Reworking a nanobody against an XRE-family helix-turn-helix domain

The target was a DNA-binding transcriptional regulator from Clostridiaceae, a member of the XRE family with a helix-turn-helix domain. The sequence used may be only one domain of the full protein.

Target sequence: MTIVAKNENLRAARLRSGMSIRMLSKTAGLSTATVSKIENKKSMPNPSTAKKICEALNSDFDNLFEITESGKGV

The binder was a nanobody, a single antibody domain that usually recognizes its target through three loops: CDR1, CDR2 and CDR3. Residues are numbered sequentially along each chain, not by an antibody numbering scheme.

Starting nanobody: QVQLVQSGGGLVQAGGSLRLSCAASVRGFRIVLMGWYRQAPGKQRELVADIFDSGSKNYADSGKGRFTISRDNAKNTVYLQMNRLKPEDTAVYYCHAIVGGPGFEQAWGQGTQVTVSS

Folding the sequences together gives this model.
Amino acid sequence: MTIVAKNENLRAARLRSGMSIRMLSKTAGLSTATVSKIENKKSMPNPSTAKKICEALNSDFDNLFEITESGKGV
Amino acid sequence: QVQLVQSGGGLVQAGGSLRLSCAASVRGFRIVLMGWYRQAPGKQRELVADIFDSGSKNYADSGKGRFTISRDNAKNTVYLQMNRLKPEDTAVYYCHAIVGGPGFEQAWGQGTQVTVSS
């Protein structure tokens, strides 16, 4: 089971919230590097990190992330 | 540059329905996210609903179960169907879009008044 960001959706949700990467990081309680890597598909968040991002962006999980368990997370 | 032109809105009695429309003019870029915000007098502008170009939707609690957002990608048009309207839904409703590509530009529509009388 792997959580993968929908990177354009994540970026769009951040921008419609008026947030820089730094602001999202502060709001979510995450490092700037973590947020940047997730938004650019360079890192896969754990469930806690994904939840923090969804809460900071006031968006549902399925808008920002997907779970890839068939074919990968067996 | 993207321009958003809104239509719909107006005065309706409580319990009634309205459909808002917003057409985007854009060339060469896809619109990643379109949505609806509202602002009542003296209040901050708040998200009502948005929809990604994939069709994935997000609703604020205030309209959940009563409002439906939809999108026609061929026309670059977003719709908000508002059912069972309440006086507290009275506000100026704004269309919003985020355009993909470099910069991820945002645009706002001109606003349309929705007034729900009791």

How this starting design sat on the target was unclear, because its modelled placement was not reliable enough to assign contacts. Its loops offered a mixture of greasy residues, such as Val32, Phe52, Ile98 and Phe104, and charged ones, such as Arg30 and Asp50. Which of them mattered had to be judged from the effects of changing them.

Structures and outcomes alike were computed from modelled complexes of target and binder; nothing here was measured. Each variant was compared with the parent, meaning the best design up to that point, and replaced it only if its prediction was better.

1. The first variant carried three mutations: threonine in place of Val32 in CDR1, and valine in place of Ile98 and leucine in place of Phe104, both in CDR3. The predicted effect was negative, so the parent stayed as it was. Neither design had a placement firm enough to compare contacts. All three mutations trimmed greasy surface or made it more polar, which may have weakened the binder's hydrophobic face, but the trial could not say which one mattered.

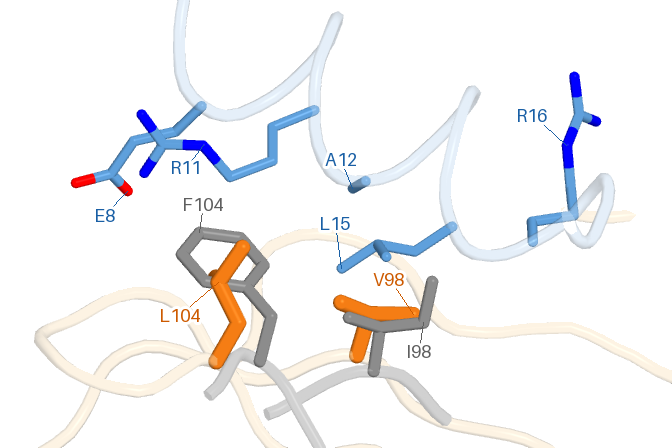
Valine in place of the binder's Ile98 and leucine in place of Phe104, with the old side chains in gray, the new ones in orange and target residues Glu8, Arg11, Ala12, Leu15 and Arg16 in blue. Throughout, dashed lines are the polar contacts of just the one model drawn; the text follows the consensus of the predictions, so the two can differ.

2. Next came serine in place of Arg30 in CDR1, threonine in place of Lys57 in CDR2, and leucine in place of Phe104 again. This combination was computed to be unfavorable, and none of it was kept. Two positive charges disappeared together, a plausible cost against a target that displays acidic residues. With no dependable contacts before or after, that remained a guess, and the three mutations could not be separated.

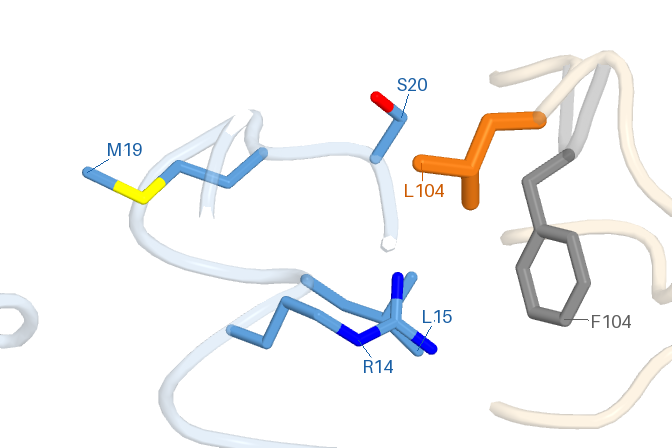
Leucine in place of the binder's Phe104, with the old binder laid onto the new pose and target residues Arg14, Leu15, Met19 and Ser20 drawn.

3. The third variant put tryptophan in place of Phe52 in CDR2 and leucine in place of Phe104 in CDR3. Predicted binding was essentially unchanged, and the parent was retained. Tryptophan is larger than phenylalanine but still aromatic and largely hydrophobic, which may be why the swap was tolerated. The model gave no trustworthy contacts for either residue, so two opposing effects could also have cancelled.

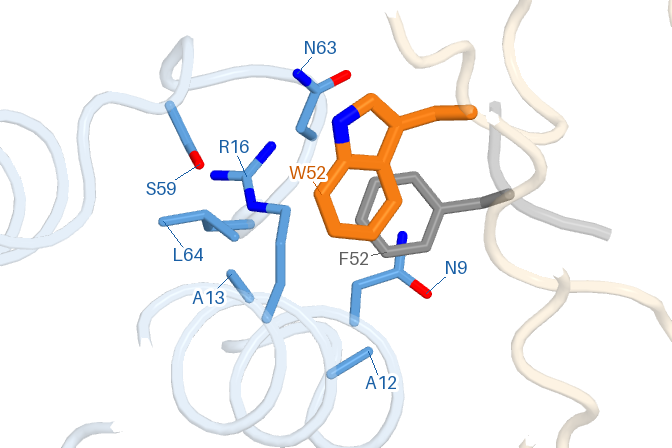
Tryptophan in place of the binder's Phe52, with target residues Asn9, Ala12, Ala13, Arg16, Ser59, Asn63 and Leu64 drawn.

4. Here a single mutation, alanine in place of Phe52, tested the same CDR2 position alone. Its predicted effect was negative, and Phe52 stayed. Alanine keeps only a stub of the original side chain, so the likely loss was hydrophobic bulk. What Phe52 had been touching was still unknown, since neither placement was reliable.

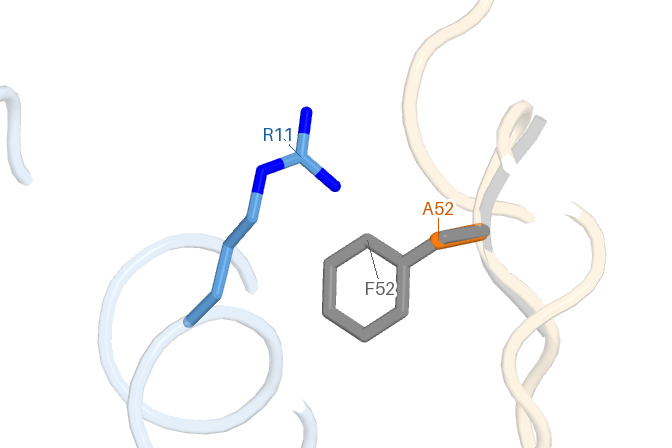
Alanine in place of the binder's Phe52, with the old binder laid onto the new pose and target residue Arg11 drawn.

5. Histidine in place of Phe52 followed, also on its own. It too was computed to be unfavorable, leaving the parent unchanged. Histidine has an aromatic ring, but a smaller and more polar one. Taken with the alanine result, this suggested that a ring alone was not enough and that greasy bulk counted. Again, no contacts could be read with confidence.

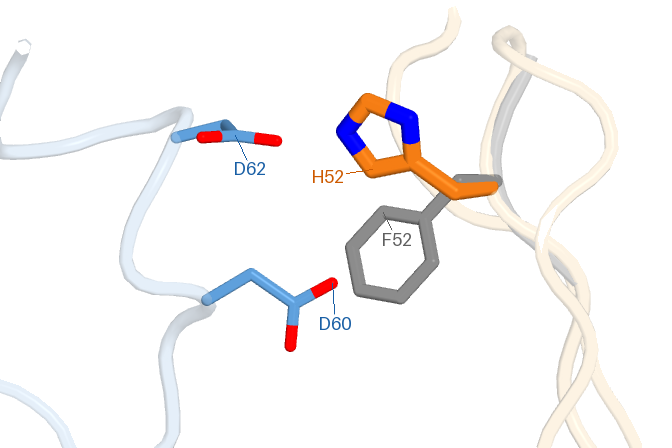
Histidine in place of the binder's Phe52, with the old binder laid onto the new pose and target residues Asp60 and Asp62 drawn.

6. Attention returned to CDR1 with methionine in place of Val32. The predicted effect was negative, and valine was kept. Both side chains are hydrophobic, so greasiness alone does not account for the result. Methionine is longer and more flexible than the compact, branched valine, and may have fitted less well, though the uncertain placements could not confirm it.

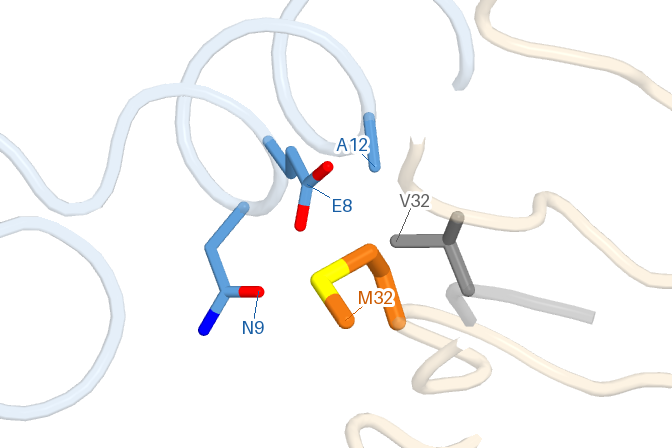
Methionine in place of the binder's Val32, with target residues Glu8, Asn9 and Ala12 drawn.

7. This variant paired alanine in place of Asp50 in CDR2 with isoleucine in place of Gln106 in CDR3. The pair was computed to be unfavorable, and neither mutation was carried forward. Alanine removed a negative charge that could have faced one of the target's many basic residues. That is only an inference: no contact was assigned to either position, and the isoleucine may have contributed.

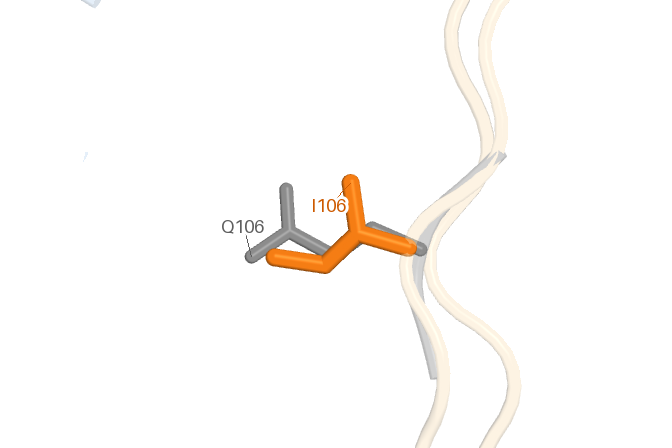
Isoleucine in place of the binder's Gln106, with the old binder laid onto the new pose and no target residue close enough to be drawn.

8. Leucine in place of Phe104, seen before only in company, was now tested by itself. The prediction barely moved, and Phe104 remained in the parent. In the variant's model, Leu104 rested against the target's Arg11 and Leu15; the parent offered no reliable contact for comparison. Both side chains are hydrophobic, which may explain the tie. The result also made this mutation an unlikely main cause of the losses in the first two trials.

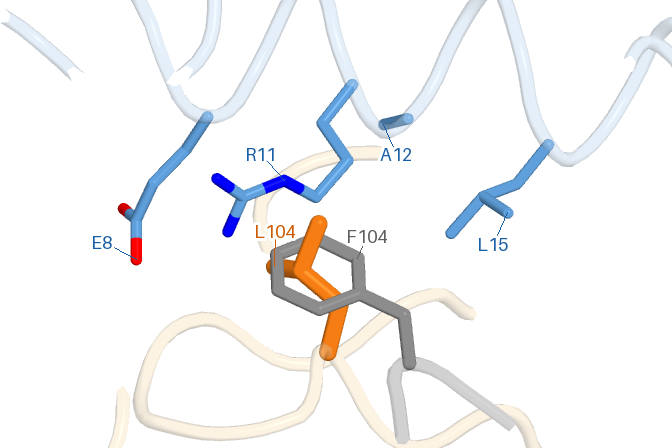
Leucine in place of the binder's Phe104, with target residues Glu8, Arg11, Ala12 and Leu15 drawn.

9. Two mutations came together here: leucine in place of Asp50 and isoleucine in place of Phe104. Their combined predicted effect was negative, and the parent kept both original residues. Leucine, like the alanine tried earlier, cannot supply the negative charge of Asp50, which may have been part of the problem. Isoleucine at 104 had not been tested alone, however, and the model fixed no contacts for either position.

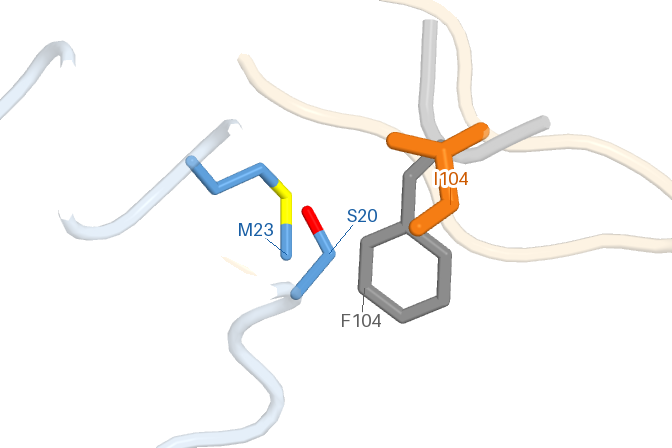
Isoleucine in place of the binder's Phe104, with the old binder laid onto the new pose and target residues Ser20 and Met23 drawn.

10. The tenth variant had asparagine in place of Asp53 in CDR2 and tryptophan in place of Phe104 in CDR3. The predicted effect was positive, so both mutations passed into a new parent. Trp104 lay across the target's Glu8, Arg11, Ala12 and Leu15, while Asn53 had no lasting contact. A broad aromatic side chain suits such a mixed surface, covering greasy residues and the nonpolar parts of charged ones. The contacts pointed toward Trp104, but the two mutations were never separated.

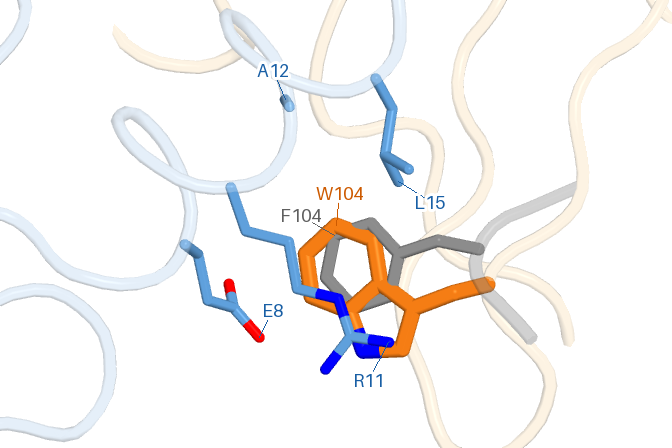
Tryptophan in place of the binder's Phe104, with target residues Glu8, Arg11, Ala12 and Leu15 drawn.

11. Three CDR2 mutations were then combined: asparagine in place of Asp50, leucine in place of Phe52, and aspartate in place of Ser56. Together they were computed to be strongly unfavorable, and the parent was kept. In that parent, Asp50 formed a salt bridge with the target's Arg16, Phe52 lay against Asn9 and Asn63, and Ser56 made only slight contact with Asn63. The variant had no reliable placement. Asparagine is uncharged and could not have kept the salt bridge, but the blame cannot be divided among the three.

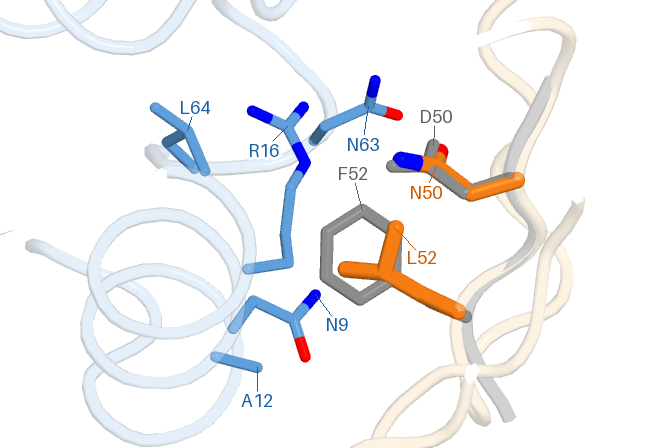
Leucine in place of the binder's Phe52 and asparagine in place of Asp50, with the variant laid onto the earlier design's pose and target residues Asn9, Ala12, Arg16, Asn63 and Leu64 drawn.

12. A lone mutation came next, aspartate in place of Ser54 in CDR2. It was computed to be favorable and joined the parent. Ser54 had made no lasting contact, whereas Asp54 formed a salt bridge with the target's Lys6 and a hydrogen bond with Asn9. The opposite charges of Asp54 and Lys6 offer a simple reason for the predicted gain, and here no second mutation clouded the reading.

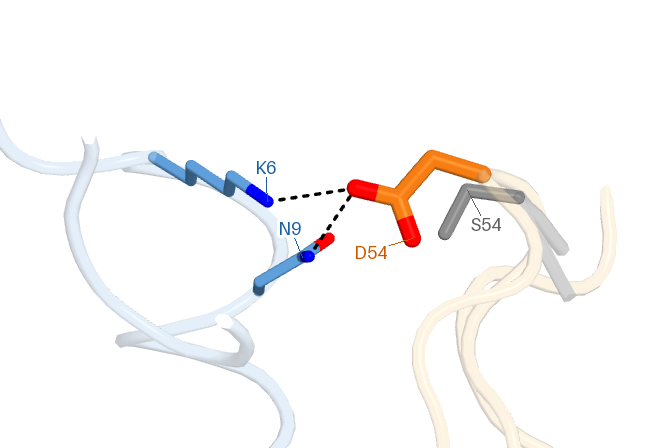
Aspartate in place of the binder's Ser54, with target residues Lys6 and Asn9 drawn.

13. Threonine in place of Asn53 probed the neighboring CDR2 position. The computed outcome was level with the parent, which kept its asparagine. Neither side chain held a lasting contact with the target, so a neutral result was unsurprising: exchanging one small polar residue for another changed little where nothing was being touched.

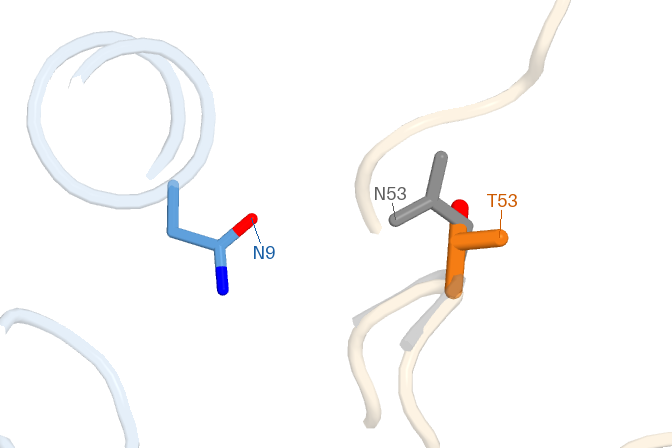
Threonine in place of the binder's Asn53, with target residue Asn9 drawn.

14. This variant combined isoleucine in place of Val32 in CDR1, threonine in place of Ser56 in CDR2, and lysine in place of Gly100 in CDR3. The predicted effect was positive, and all three entered the parent. Ile32 met the same target residues as valine had, Glu8 and Ala12. Ser56 had only grazed Asn9, Asp62 and Asn63, while Thr56 lay against Asp62 and hydrogen-bonded with Asn63. Lys100 made no lasting contact, and the unmutated Phe52 gained one with Ala13. The extra methyl groups on isoleucine and threonine may have filled space better, but no single mutation can claim the gain.

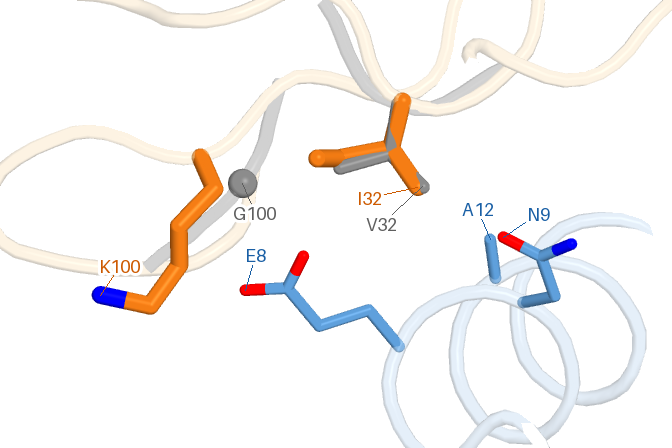
Isoleucine in place of the binder's Val32 and lysine in place of Gly100, with target residues Glu8, Asn9 and Ala12 drawn.

15. Glycine in place of His96, at the start of CDR3, was tested alone. It was computed to be favorable, and Gly96 was carried forward. The contacts do not explain why. His96 had lain against the target's Arg16, and glycine gave that up. Two side-chain hydrogen bonds to the target's backbone also vanished, one from Tyr37 to Arg16 and one from Gln106 to Leu15. Glycine's small size may have relieved crowding, but the contacts do not show this.

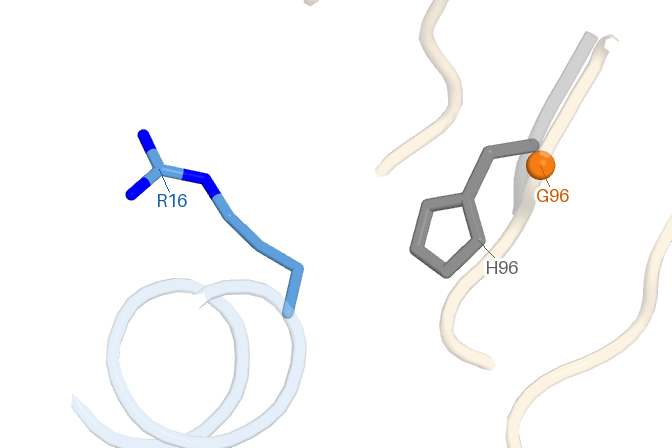
Glycine in place of the binder's His96, with target residue Arg16 drawn.

16. In the middle of the interface, leucine took the place of Ile98 in CDR3. The predicted effect was negative, and isoleucine stayed. Both side chains lay against the same target residues, Ala12, Leu15 and Arg16, so the list of contacts cannot account for the loss. The two are equal in size and differ in where they branch, so a subtle difference in fit is possible.

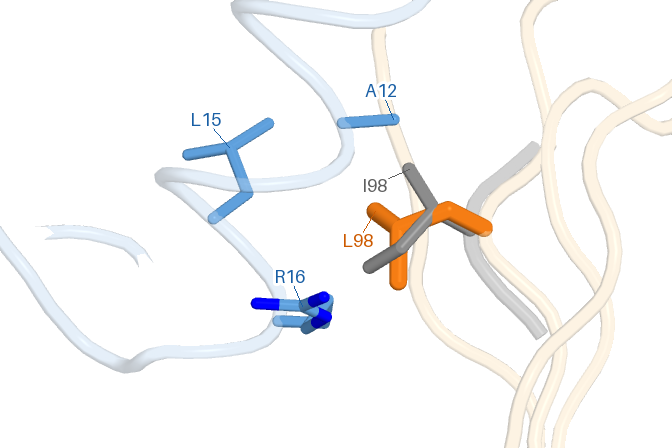
Leucine in place of the binder's Ile98, with target residues Ala12, Leu15 and Arg16 drawn.

17. Tyrosine in place of Leu33 in CDR1 was also a single mutation. It was computed to be strongly unfavorable, and Leu33 was retained. Leucine had lain against the target's Ala12 and Arg16; tyrosine kept Arg16, adding a hydrogen bond to it, but lost Ala12. Elsewhere, Thr56 exchanged its contact with Asp62 and its hydrogen bond with Asn63 for simple packing against Asn63. The backbone hydrogen bond from Lys57 to Asn63 disappeared, while the binder's Asn58 gained one with Asn63. Tyrosine's extra bulk may have disturbed the close fit beside Ala12.

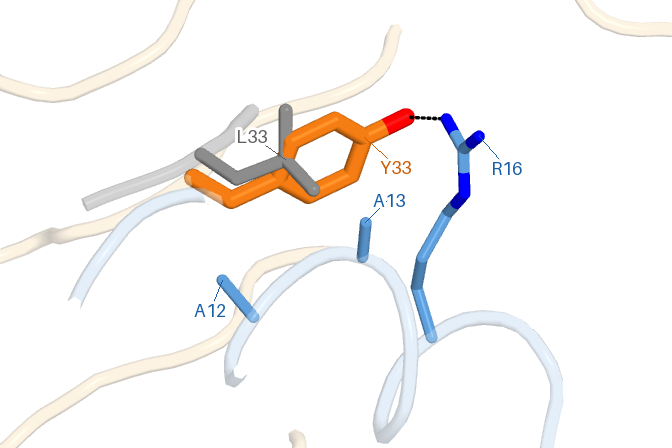
Tyrosine in place of the binder's Leu33, with target residues Ala12, Ala13 and Arg16 drawn.

The best design overall was therefore the parent established with Gly96. It carried seven mutations relative to the start: Ile32, Asn53, Asp54, Thr56, Gly96, Lys100 and Trp104. Its predicted binding was far better than that of the starting design, and its modelled placement was now reliable.

Best design: QVQLVQSGGGLVQAGGSLRLSCAASVRGFRIILMGWYRQAPGKQRELVADIFNDGTKNYADSGKGRFTISRDNAKNTVYLQMNRLKPEDTAVYYCGAIVKGPGWEQAWGQGTQVTVSS

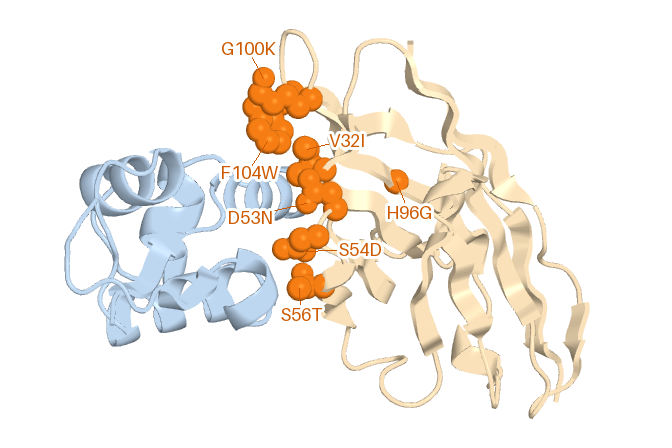
The whole final complex, with the target in pale blue, the binder in pale orange and the side chains that differ from the start shown as orange spheres.

What this target wants from a binder, according to the predictions, is a greasy center bordered by well-placed charges. The center forms around the target's Ala12 and Leu15 and the nonpolar parts of neighboring residues. Positions 32, 33, 52, 98 and 104 cover this region and its edges, and each favors a hydrophobic side chain of suitable shape. Isoleucine served well at 32, though its gain was shared with other mutations, while methionine was unfavorable there. Leucine suited 33 and tyrosine did not. Position 98 favored isoleucine over leucine. At 52, phenylalanine outdid alanine and histidine, and tryptophan appeared tolerable in a pair. At 104, phenylalanine and leucine were equivalent, and tryptophan is the favored choice, with the caution that it arrived alongside Asn53.

Around that center, charge should oppose charge. Asp54, paired with the target's Lys6, has the clearest support because it was tested alone. Asp50 pairs with Arg16, and every variant that removed its charge was predicted to be worse, though always with other mutations present. Arg30 pairs with Glu8 in the final model, but its replacement was likewise never isolated. Along the CDR2 edge, Thr56 and the backbone of Lys57 hydrogen-bond with Asn63, and the side chain of the binder's Asn58 hydrogen-bonds to the backbone of the target's own Asn58. Small polar residues fit this border.

The predictions advise against shrinking or polarizing position 52, giving up the charge at 50, or placing tyrosine at 33. They favor glycine at 96 for reasons the contacts leave open. Positions 53 and 100 made no lasting contact in the models, so they offer little evidence about what the target prefers there.